Designing an antibody Fv against a TRAM domain-containing protein

The target is a TRAM domain-containing protein from Candidatus Minimicrobia vallesae: MNKVAQVDGVKVLNINELAKSLRMSYLPGDELDLELSQKGQDSHQAVGYLKDGTMVVVENAKRYIGQTKKIEIIRSLQTDAGKMMFAKLVG

The starting antibody, with each chain numbered sequentially, is: VH: EVQLQQSGTVLARPGASVKMSCEASGYTYSTVIWHWVKQRPGQGLEWIGAIFDYLGSISYIQKFKGKAKLTAVTSTTSVYMELSSLTNEDSAVYYCTLIDPSEPPLYWGQGTLVTVSA VL: EIVLTQSPVTLSVTPGDSVSLSCRASRDVGTYLHWFQQTSHESPRLLIKYASTLESGIPSRFSGSGSGTDFTLSINSVETEDFGMYFCQQDLTIELTFGGGTKLEIK

Predicted starting complex, target first:
Amino acid sequence: MNKVAQVDGVKVLNINELAKSLRMSYLPGDELDLELSQKGQDSHQAVGYLKDGTMVVVENAKRYIGQTKKIEIIRSLQTDAGKMMFAKLVG
Amino acid sequence: EVQLQQSGTVLARPGASVKMSCEASGYTYSTVIWHWVKQRPGQGLEWIGAIFDYLGSISYIQKFKGKAKLTAVTSTTSVYMELSSLTNEDSAVYYCTLIDPSEPPLYWGQGTLVTVSA
Amino acid sequence: EIVLTQSPVTLSVTPGDSVSLSCRASRDVGTYLHWFQQTSHESPRLLIKYASTLESGIPSRFSGSGSGTDFTLSINSVETEDFGMYFCQQDLTIELTFGGGTKLEIK
Repeated sequence: MNKVAQVDGVKVLNINELAKSLRMSYLPGDELDLELSQKGQDSHQAVGYLKDGTMVVVENAKRYIGQTKKIEIIRSLQTDAGKMMFAKLVG
Repeated sequence: EVQLQQSGTVLARPGASVKMSCEASGYTYSTVIWHWVKQRPGQGLEWIGAIFDYLGSISYIQKFKGKAKLTAVTSTTSVYMELSSLTNEDSAVYYCTLIDPSEPPLYWGQGTLVTVSA
Repeated sequence: EIVLTQSPVTLSVTPGDSVSLSCRASRDVGTYLHWFQQTSHESPRLLIKYASTLESGIPSRFSGSGSGTDFTLSINSVETEDFGMYFCQQDLTIELTFGGGTKLEIK
């Protein structure tokens, strides 16, 4: 039987951080700054990525590829390929 | 305004196949998920599967793998569902629905009635 | 696999009564929970989207609340056209799931 080493105190902090990372999602209406790094599938879209690799599709943002822009979350979506988010530019 | 128009009523014999369609008009969104949903008379709604255009993926609930086949034509705003090896259990109304994650109204077609009888 | 459980199964009321319908998710769906009305022989009609946002054209007597796993559809002063079936539906995941429905019927 394999021993699973659990270190008191450190395990609690790791579990809380991991749970937050796994369960944490932005809610509709949340704002954040996002670096827009590439074109989306639609010619008007731009795509950025969160630190955890979540793809964020931003509508009407093609002209700002290469820039960091404030965006508002429209929704998140869980797919077989991982989590995606959809957003719009803030004014 | 997006409108979904589904193909007409189908009368079929057991063992046959049926292919039905759903066509969107007024569609301007680039990212959509097409869903198909079954409803037997007097019963609830049952998800069959989806085409997610953006990912180019097709998903089915386990019950409908091998029973339903979803397809889309890349140059049109139409999706199709084929049901094979029909039985009385397949008699139902089948809805298509469209979800646009970028701008959230949910659209439903008018439904396609399929009746399977000996 | 996200299961939605609606209660009650049937709710018998008199026009003018105020009612609440419950939808419980088997896991956290955030606010990706929607409410539909279905009358006989028609496709579902969206009432409330994202737990609490009233769909355009829906009377203000309808409201929704909740997040995570517990959701409520409220109808303030039920009118005769409100009788029928009510479903909740989640779309946090690609696989949609639907509640079994609550039948709102005249007492």

All structures and binding changes here are computed predictions, not measurements.

Problem. Determine whether a design with glutamine in place of light-chain Asp91 retains, exceeds or falls short of the binding of the parent sequence, the best design so far.

Solution. It falls far short in predicted binding. Asp91 forms a salt bridge and a backbone hydrogen bond with target Arg75, whereas the mutant cannot be placed reliably on the target. Glutamine is longer and neutral, so the lost charge pairing is a likely cause.

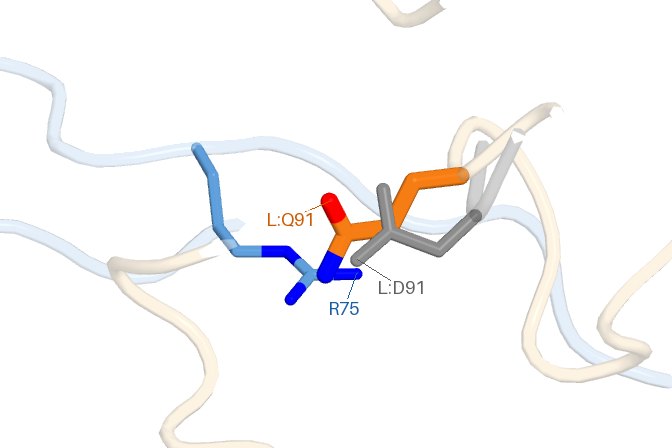
Glutamine in place of light-chain Asp91 beside target Arg75, with the old side chain gray, the new one orange and the target blue. Here and below, any dashes link polar atoms that lie close in one sampled model; the description keeps to bonds found in a majority of the models.

Problem. Should we worry that phenylalanine in place of light-chain Tyr32 might wreck binding?

Solution. Yes, binding is predicted to worsen greatly. Tyr32 rests against target Pro28, Arg75 and Ser76, and hydrogen-bonds to Ser76, including its backbone. The mutant has no dependable binding geometry. Since phenylalanine lacks only the hydroxyl, that group appears to be an anchor.

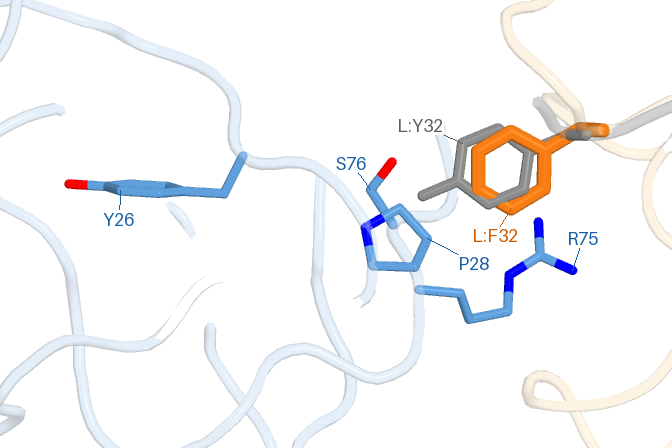
Phenylalanine in place of light-chain Tyr32, with target Pro28, Arg75 and Ser76.

Problem. Explain whether a design with glutamine in place of heavy-chain Tyr54 and methionine in place of light-chain Asp91 gains or loses affinity.

Solution. It loses much of its predicted affinity, and its placement becomes uncertain. Tyr54 lies against target Gln41, Met55, Val57 and Met84, a mostly hydrophobic patch. Methionine cannot replace the salt bridge from Asp91 to target Arg75, which may explain the loss whatever the glutamine does.

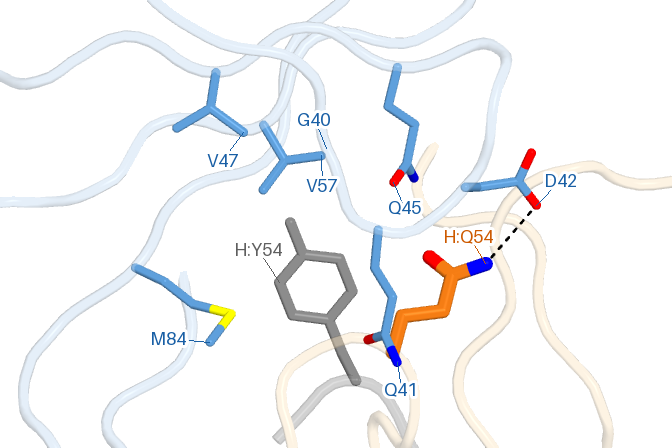
Glutamine in place of heavy-chain Tyr54, with target Gln41, Val57 and Met84.

Problem. Does lysine in place of heavy-chain Tyr54, with isoleucine in place of heavy-chain Leu55, weaken the interaction?

Solution. No, the modelled interaction is essentially unaffected. Lys54 keeps only target Val57 from the ring's contacts, but adds a salt bridge to Asp42 and a hydrogen bond to Gln45, which plausibly compensate. Ile55 touches target Thr79 and Met84 just as leucine does. The parent sequence stays.

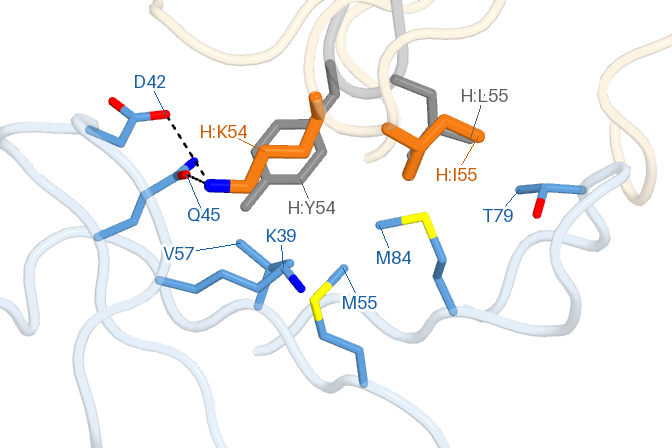
Lysine and isoleucine in place of heavy-chain Tyr54 and Leu55, with target Asp42, Gln45, Val57, Thr79 and Met84.

Problem. Determine how a design with glutamine in place of heavy-chain Ile33 and valine in place of heavy-chain Tyr54 compares with the parent sequence.

Solution. It falls short in predicted binding, with no trustworthy arrangement on the target. Glutamine puts a polar group where Ile33 meets target Leu77, and valine may be too short to cover the patch around target Met55 and Met84. Either could be responsible.

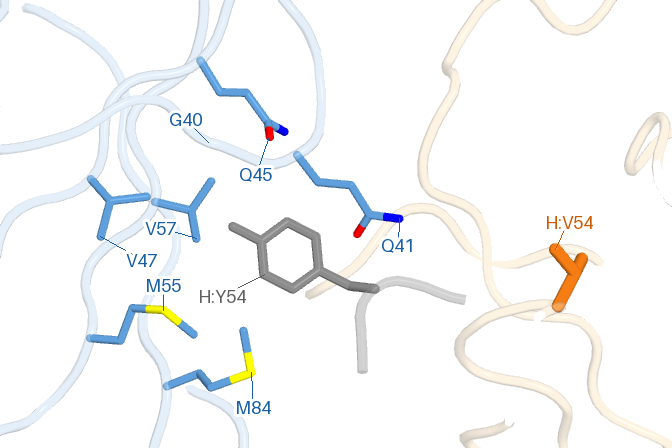
Valine in place of heavy-chain Tyr54, overlaid on the parent's pose, with target Met55, Val57 and Met84.

Problem. Is there reason to fear for binding with phenylalanine in place of heavy-chain Tyr54 and threonine in place of heavy-chain Ser102?

Solution. No, these mutations are expected to enhance it. Phe54 keeps the tyrosine's contacts and adds a backbone hydrogen bond to target Gln41. Thr102 gives up serine's hydrogen bond to target Glu59 but still touches it, and reaches Ile74 and Phe86, while heavy-chain Thr31 leaves Phe86. Better hydrophobic packing may explain the gain, though neither mutation is tested alone. This design becomes the parent sequence.

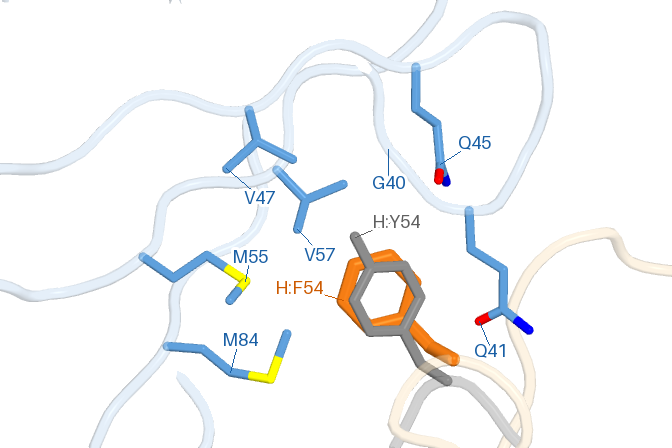
Phenylalanine in place of heavy-chain Tyr54, with target Gln41, Met55, Val57 and Met84.

Problem. Explain whether affinity rises or falls with leucine in place of heavy-chain Phe54 and phenylalanine in place of light-chain Tyr32.

Solution. Predicted affinity falls sharply. Leu54 touches target Lys39 and Val57 but loses Gln41, Met55 and Met84. Phe32 still lies against target Arg75 but makes no hydrogen bonds to Ser76. That mutation is already damaging alone, so the leucine's share is unclear.

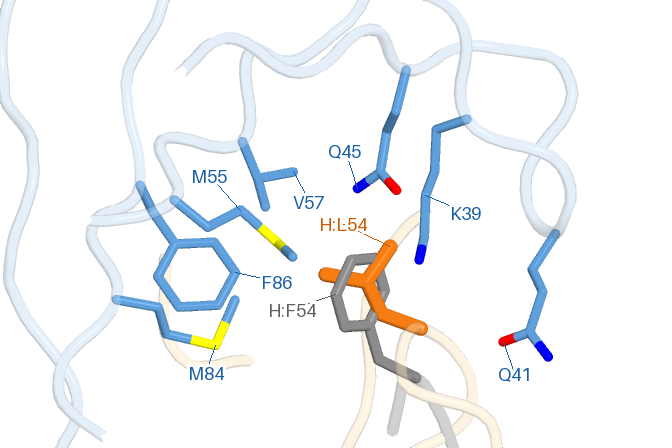
Leucine in place of heavy-chain Phe54, with target Lys39, Met55, Val57 and Met84.

Problem. Does aspartate in place of heavy-chain Ser30, with valine in place of light-chain Tyr32, weaken the interaction?

Solution. Yes, it is predicted to weaken it severely. Ser30 hydrogen-bonds to target Asp42, whereas Asp30, perhaps repelled by the like charge, only grazes Gln45. Val32 has neither ring nor hydroxyl, so it loses target Ser76 and scarcely reaches Arg75. Both mutations may contribute.

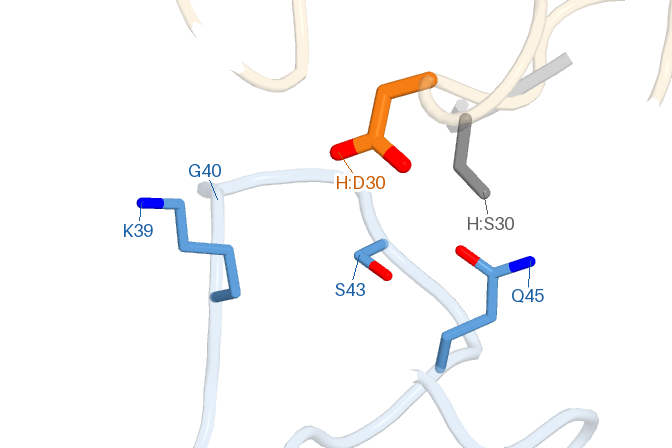
Aspartate in place of heavy-chain Ser30 near target Ser43 and Gln45, with the old binder overlaid on the new pose.

Problem. Determine whether a design with serine in place of heavy-chain Thr102 and leucine in place of heavy-chain Pro104 retains, exceeds or falls short of the parent's binding.

Solution. It retains it in the prediction. Ser102 recovers the hydrogen bond to target Glu59 and gives up Ile74 and Phe86, possibly an even trade. Neither proline nor leucine at 104 holds a consistent contact with the target here. The parent sequence stays.

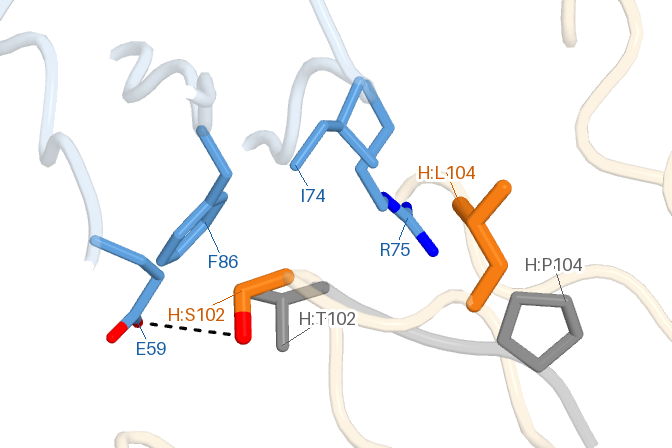
Serine and leucine in place of heavy-chain Thr102 and Pro104, with target Glu59, Ile74, Arg75 and Phe86.

Problem. Should we worry about valine in place of heavy-chain Thr31?

Solution. No, it seems to leave predicted binding alone. Thr31 only brushes target Gln45 and Glu59, while the similarly shaped but nonpolar valine settles against Gln45 and Phe86. Elsewhere, heavy-chain Phe54 trades target Gln41 for Lys39, and heavy-chain Ile33 slips off target Leu77, which may offset any benefit. The mutation is not kept.

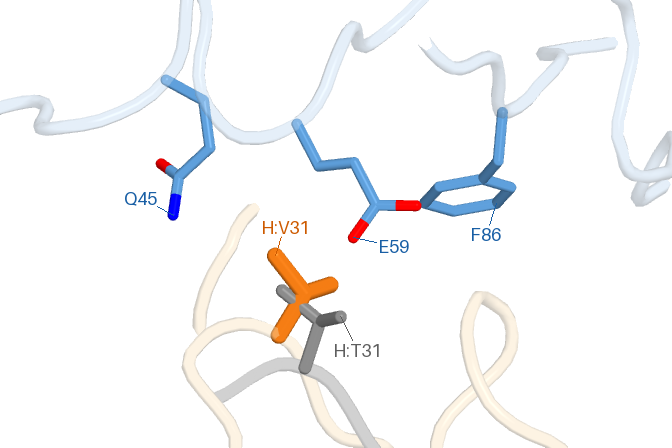
Valine in place of heavy-chain Thr31, with target Gln45, Glu59 and Phe86.

Problem. Explain whether a design with arginine in place of heavy-chain Phe54 and histidine in place of light-chain Tyr32 gains or loses affinity.

Solution. It suffers a large loss of predicted affinity and finds no reliable position on the target. Histidine is shorter than tyrosine and probably cannot reproduce its bonds to target Ser76. Arginine removes the ring from target Met55, Val57 and Met84, but its charge is not clearly at fault, since lysine is tolerated here in an earlier design.

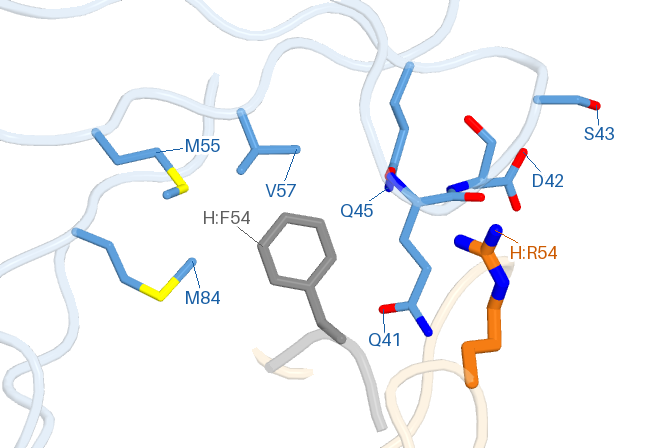
Arginine in place of heavy-chain Phe54, overlaid on the parent's pose, with target Asp42, Met55, Val57 and Met84.

Problem. Does tyrosine in place of heavy-chain Ser30, with histidine in place of light-chain Tyr32, weaken the interaction?

Solution. Yes, the modelled interaction is much weaker. The bulky Tyr30 loses serine's hydrogen bond to target Asp42 and just skims Glu59. His32 stays against target Arg75 without bonding to Ser76, and heavy-chain Pro101 loses Arg75. The missing Ser76 bonds are again the likely culprit, though the mutations are not separated.

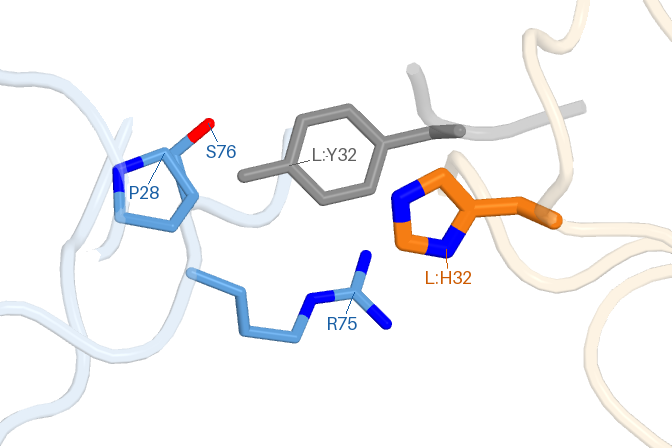
Histidine in place of light-chain Tyr32, with target Pro28, Arg75 and Ser76.

Problem. Determine how a design with valine in place of heavy-chain Thr31 and glycine in place of heavy-chain Pro105 compares with the parent sequence.

Solution. It exceeds it in predicted binding and becomes the parent sequence. Val31 sits against target Gln45, which threonine only brushes. Because valine alone makes no difference, the gain points to glycine or the combination. Contacts do not explain it, as position 105 has no lasting ones before or after; glycine may let the third heavy-chain binding loop adjust.

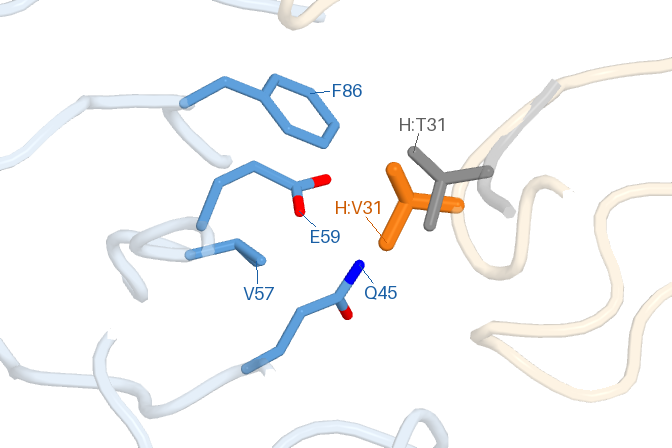
Valine in place of heavy-chain Thr31, with target Gln45, Glu59 and Phe86.

Problem. Might leucine in place of heavy-chain Pro104 spoil binding?

Solution. No, it should enhance predicted binding. Proline hardly reaches target Ile74, whereas the longer leucine nestles against Ile74 and Arg75, although heavy-chain Thr102 loses target Phe86. Leucine makes no such contacts in the earlier design with heavy-chain Thr31, Ser102 and Pro105, so its benefit seems to depend on its surroundings. This design becomes the parent sequence.

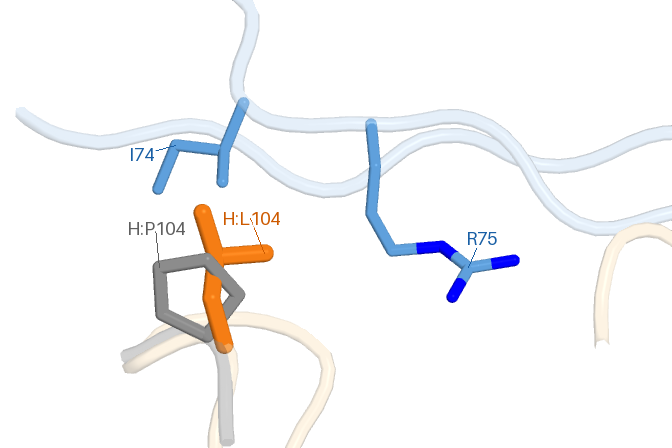
Leucine in place of heavy-chain Pro104, with target Ile74 and Arg75.

Problem. Explain whether affinity rises or falls with asparagine in place of heavy-chain Val31 and isoleucine in place of light-chain Tyr50.

Solution. Predicted affinity falls. Val31 touches target Gln45 and Phe86 and makes a backbone hydrogen bond to Glu59; Asn31 bonds to Glu59 and keeps Phe86 but loses Gln45. Tyr50 lies against target Arg75 and hydrogen-bonds to it, while isoleucine does neither. That loss looks the more serious, but it is not isolated.

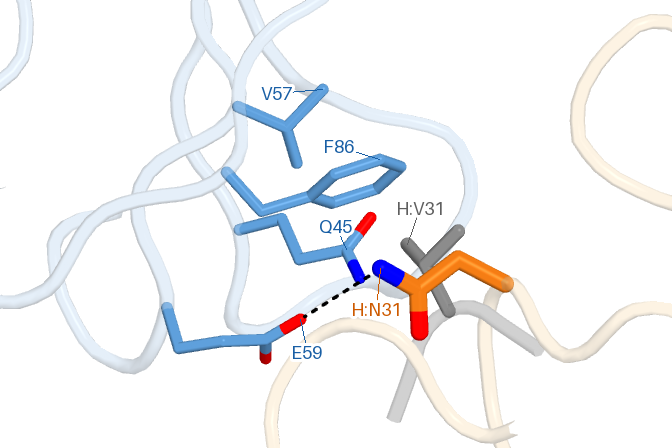
Asparagine in place of heavy-chain Val31, with target Gln45, Glu59 and Phe86.

Problem. Does leucine in place of heavy-chain Ile33, with serine in place of heavy-chain Leu104, weaken the interaction?

Solution. Yes, it is predicted to weaken it. Leu33 meets target Leu77 more fully than isoleucine does, but the small, polar Ser104 leaves target Arg75 and only grazes Ile74. Light-chain Tyr50 also loses Arg75, and heavy-chain Val31 loses its bond to target Glu59. Reduced packing around Arg75 is a plausible cause, though the leucine may share the blame.

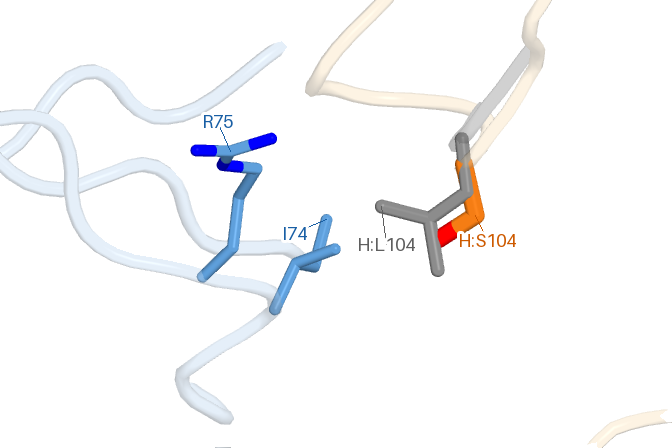
Serine in place of heavy-chain Leu104, with target Ile74 and Arg75.

The best design carries heavy-chain Val31, Phe54, Thr102, Leu104 and Gly105 with the original light chain. It is predicted to bind far better than the start, through a confidently modelled interface: VH: EVQLQQSGTVLARPGASVKMSCEASGYTYSVVIWHWVKQRPGQGLEWIGAIFDFLGSISYIQKFKGKAKLTAVTSTTSVYMELSSLTNEDSAVYYCTLIDPTELGLYWGQGTLVTVSA VL: EIVLTQSPVTLSVTPGDSVSLSCRASRDVGTYLHWFQQTSHESPRLLIKYASTLESGIPSRFSGSGSGTDFTLSINSVETEDFGMYFCQQDLTIELTFGGGTKLEIK

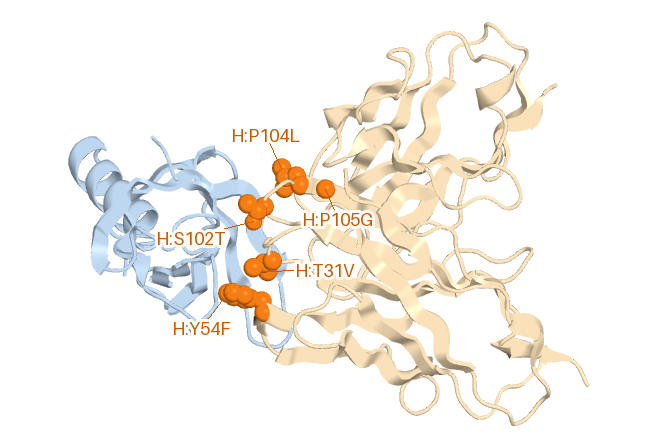
The final complex, with the target pale blue, the binder pale orange and the mutated side chains as orange spheres.

The predictions favor a binder that surrounds target Arg75 and Ser76. Light-chain position 91 wants an acidic side chain for Arg75, and light-chain position 32 a tyrosine for Ser76. Light-chain Tyr50 and heavy-chain Pro101 and Leu104 also flank Arg75. Nearby, light-chain Leu92 and Ile94 pair with the backbone of target Gln78, though neither is varied.

The heavy chain mainly supplies nonpolar surface: Phe52, Phe54 and Leu55 over target Met55, Val57, Leu77, Thr79 and Met84; Val31 against target Gln45 and Phe86; and Thr102 and Leu104 against target Ile74, with a flexible Gly105 next door. Heavy-chain position 54 has some latitude, since a lysine reaching target Asp42 is tolerated.

Above all, the predictions argue against neutralizing light-chain Asp91 or removing the hydroxyl of light-chain Tyr32. Less certainly, because these mutations come in pairs, they disfavor replacing light-chain Tyr50 with an aliphatic residue or heavy-chain Leu104 with a small polar one.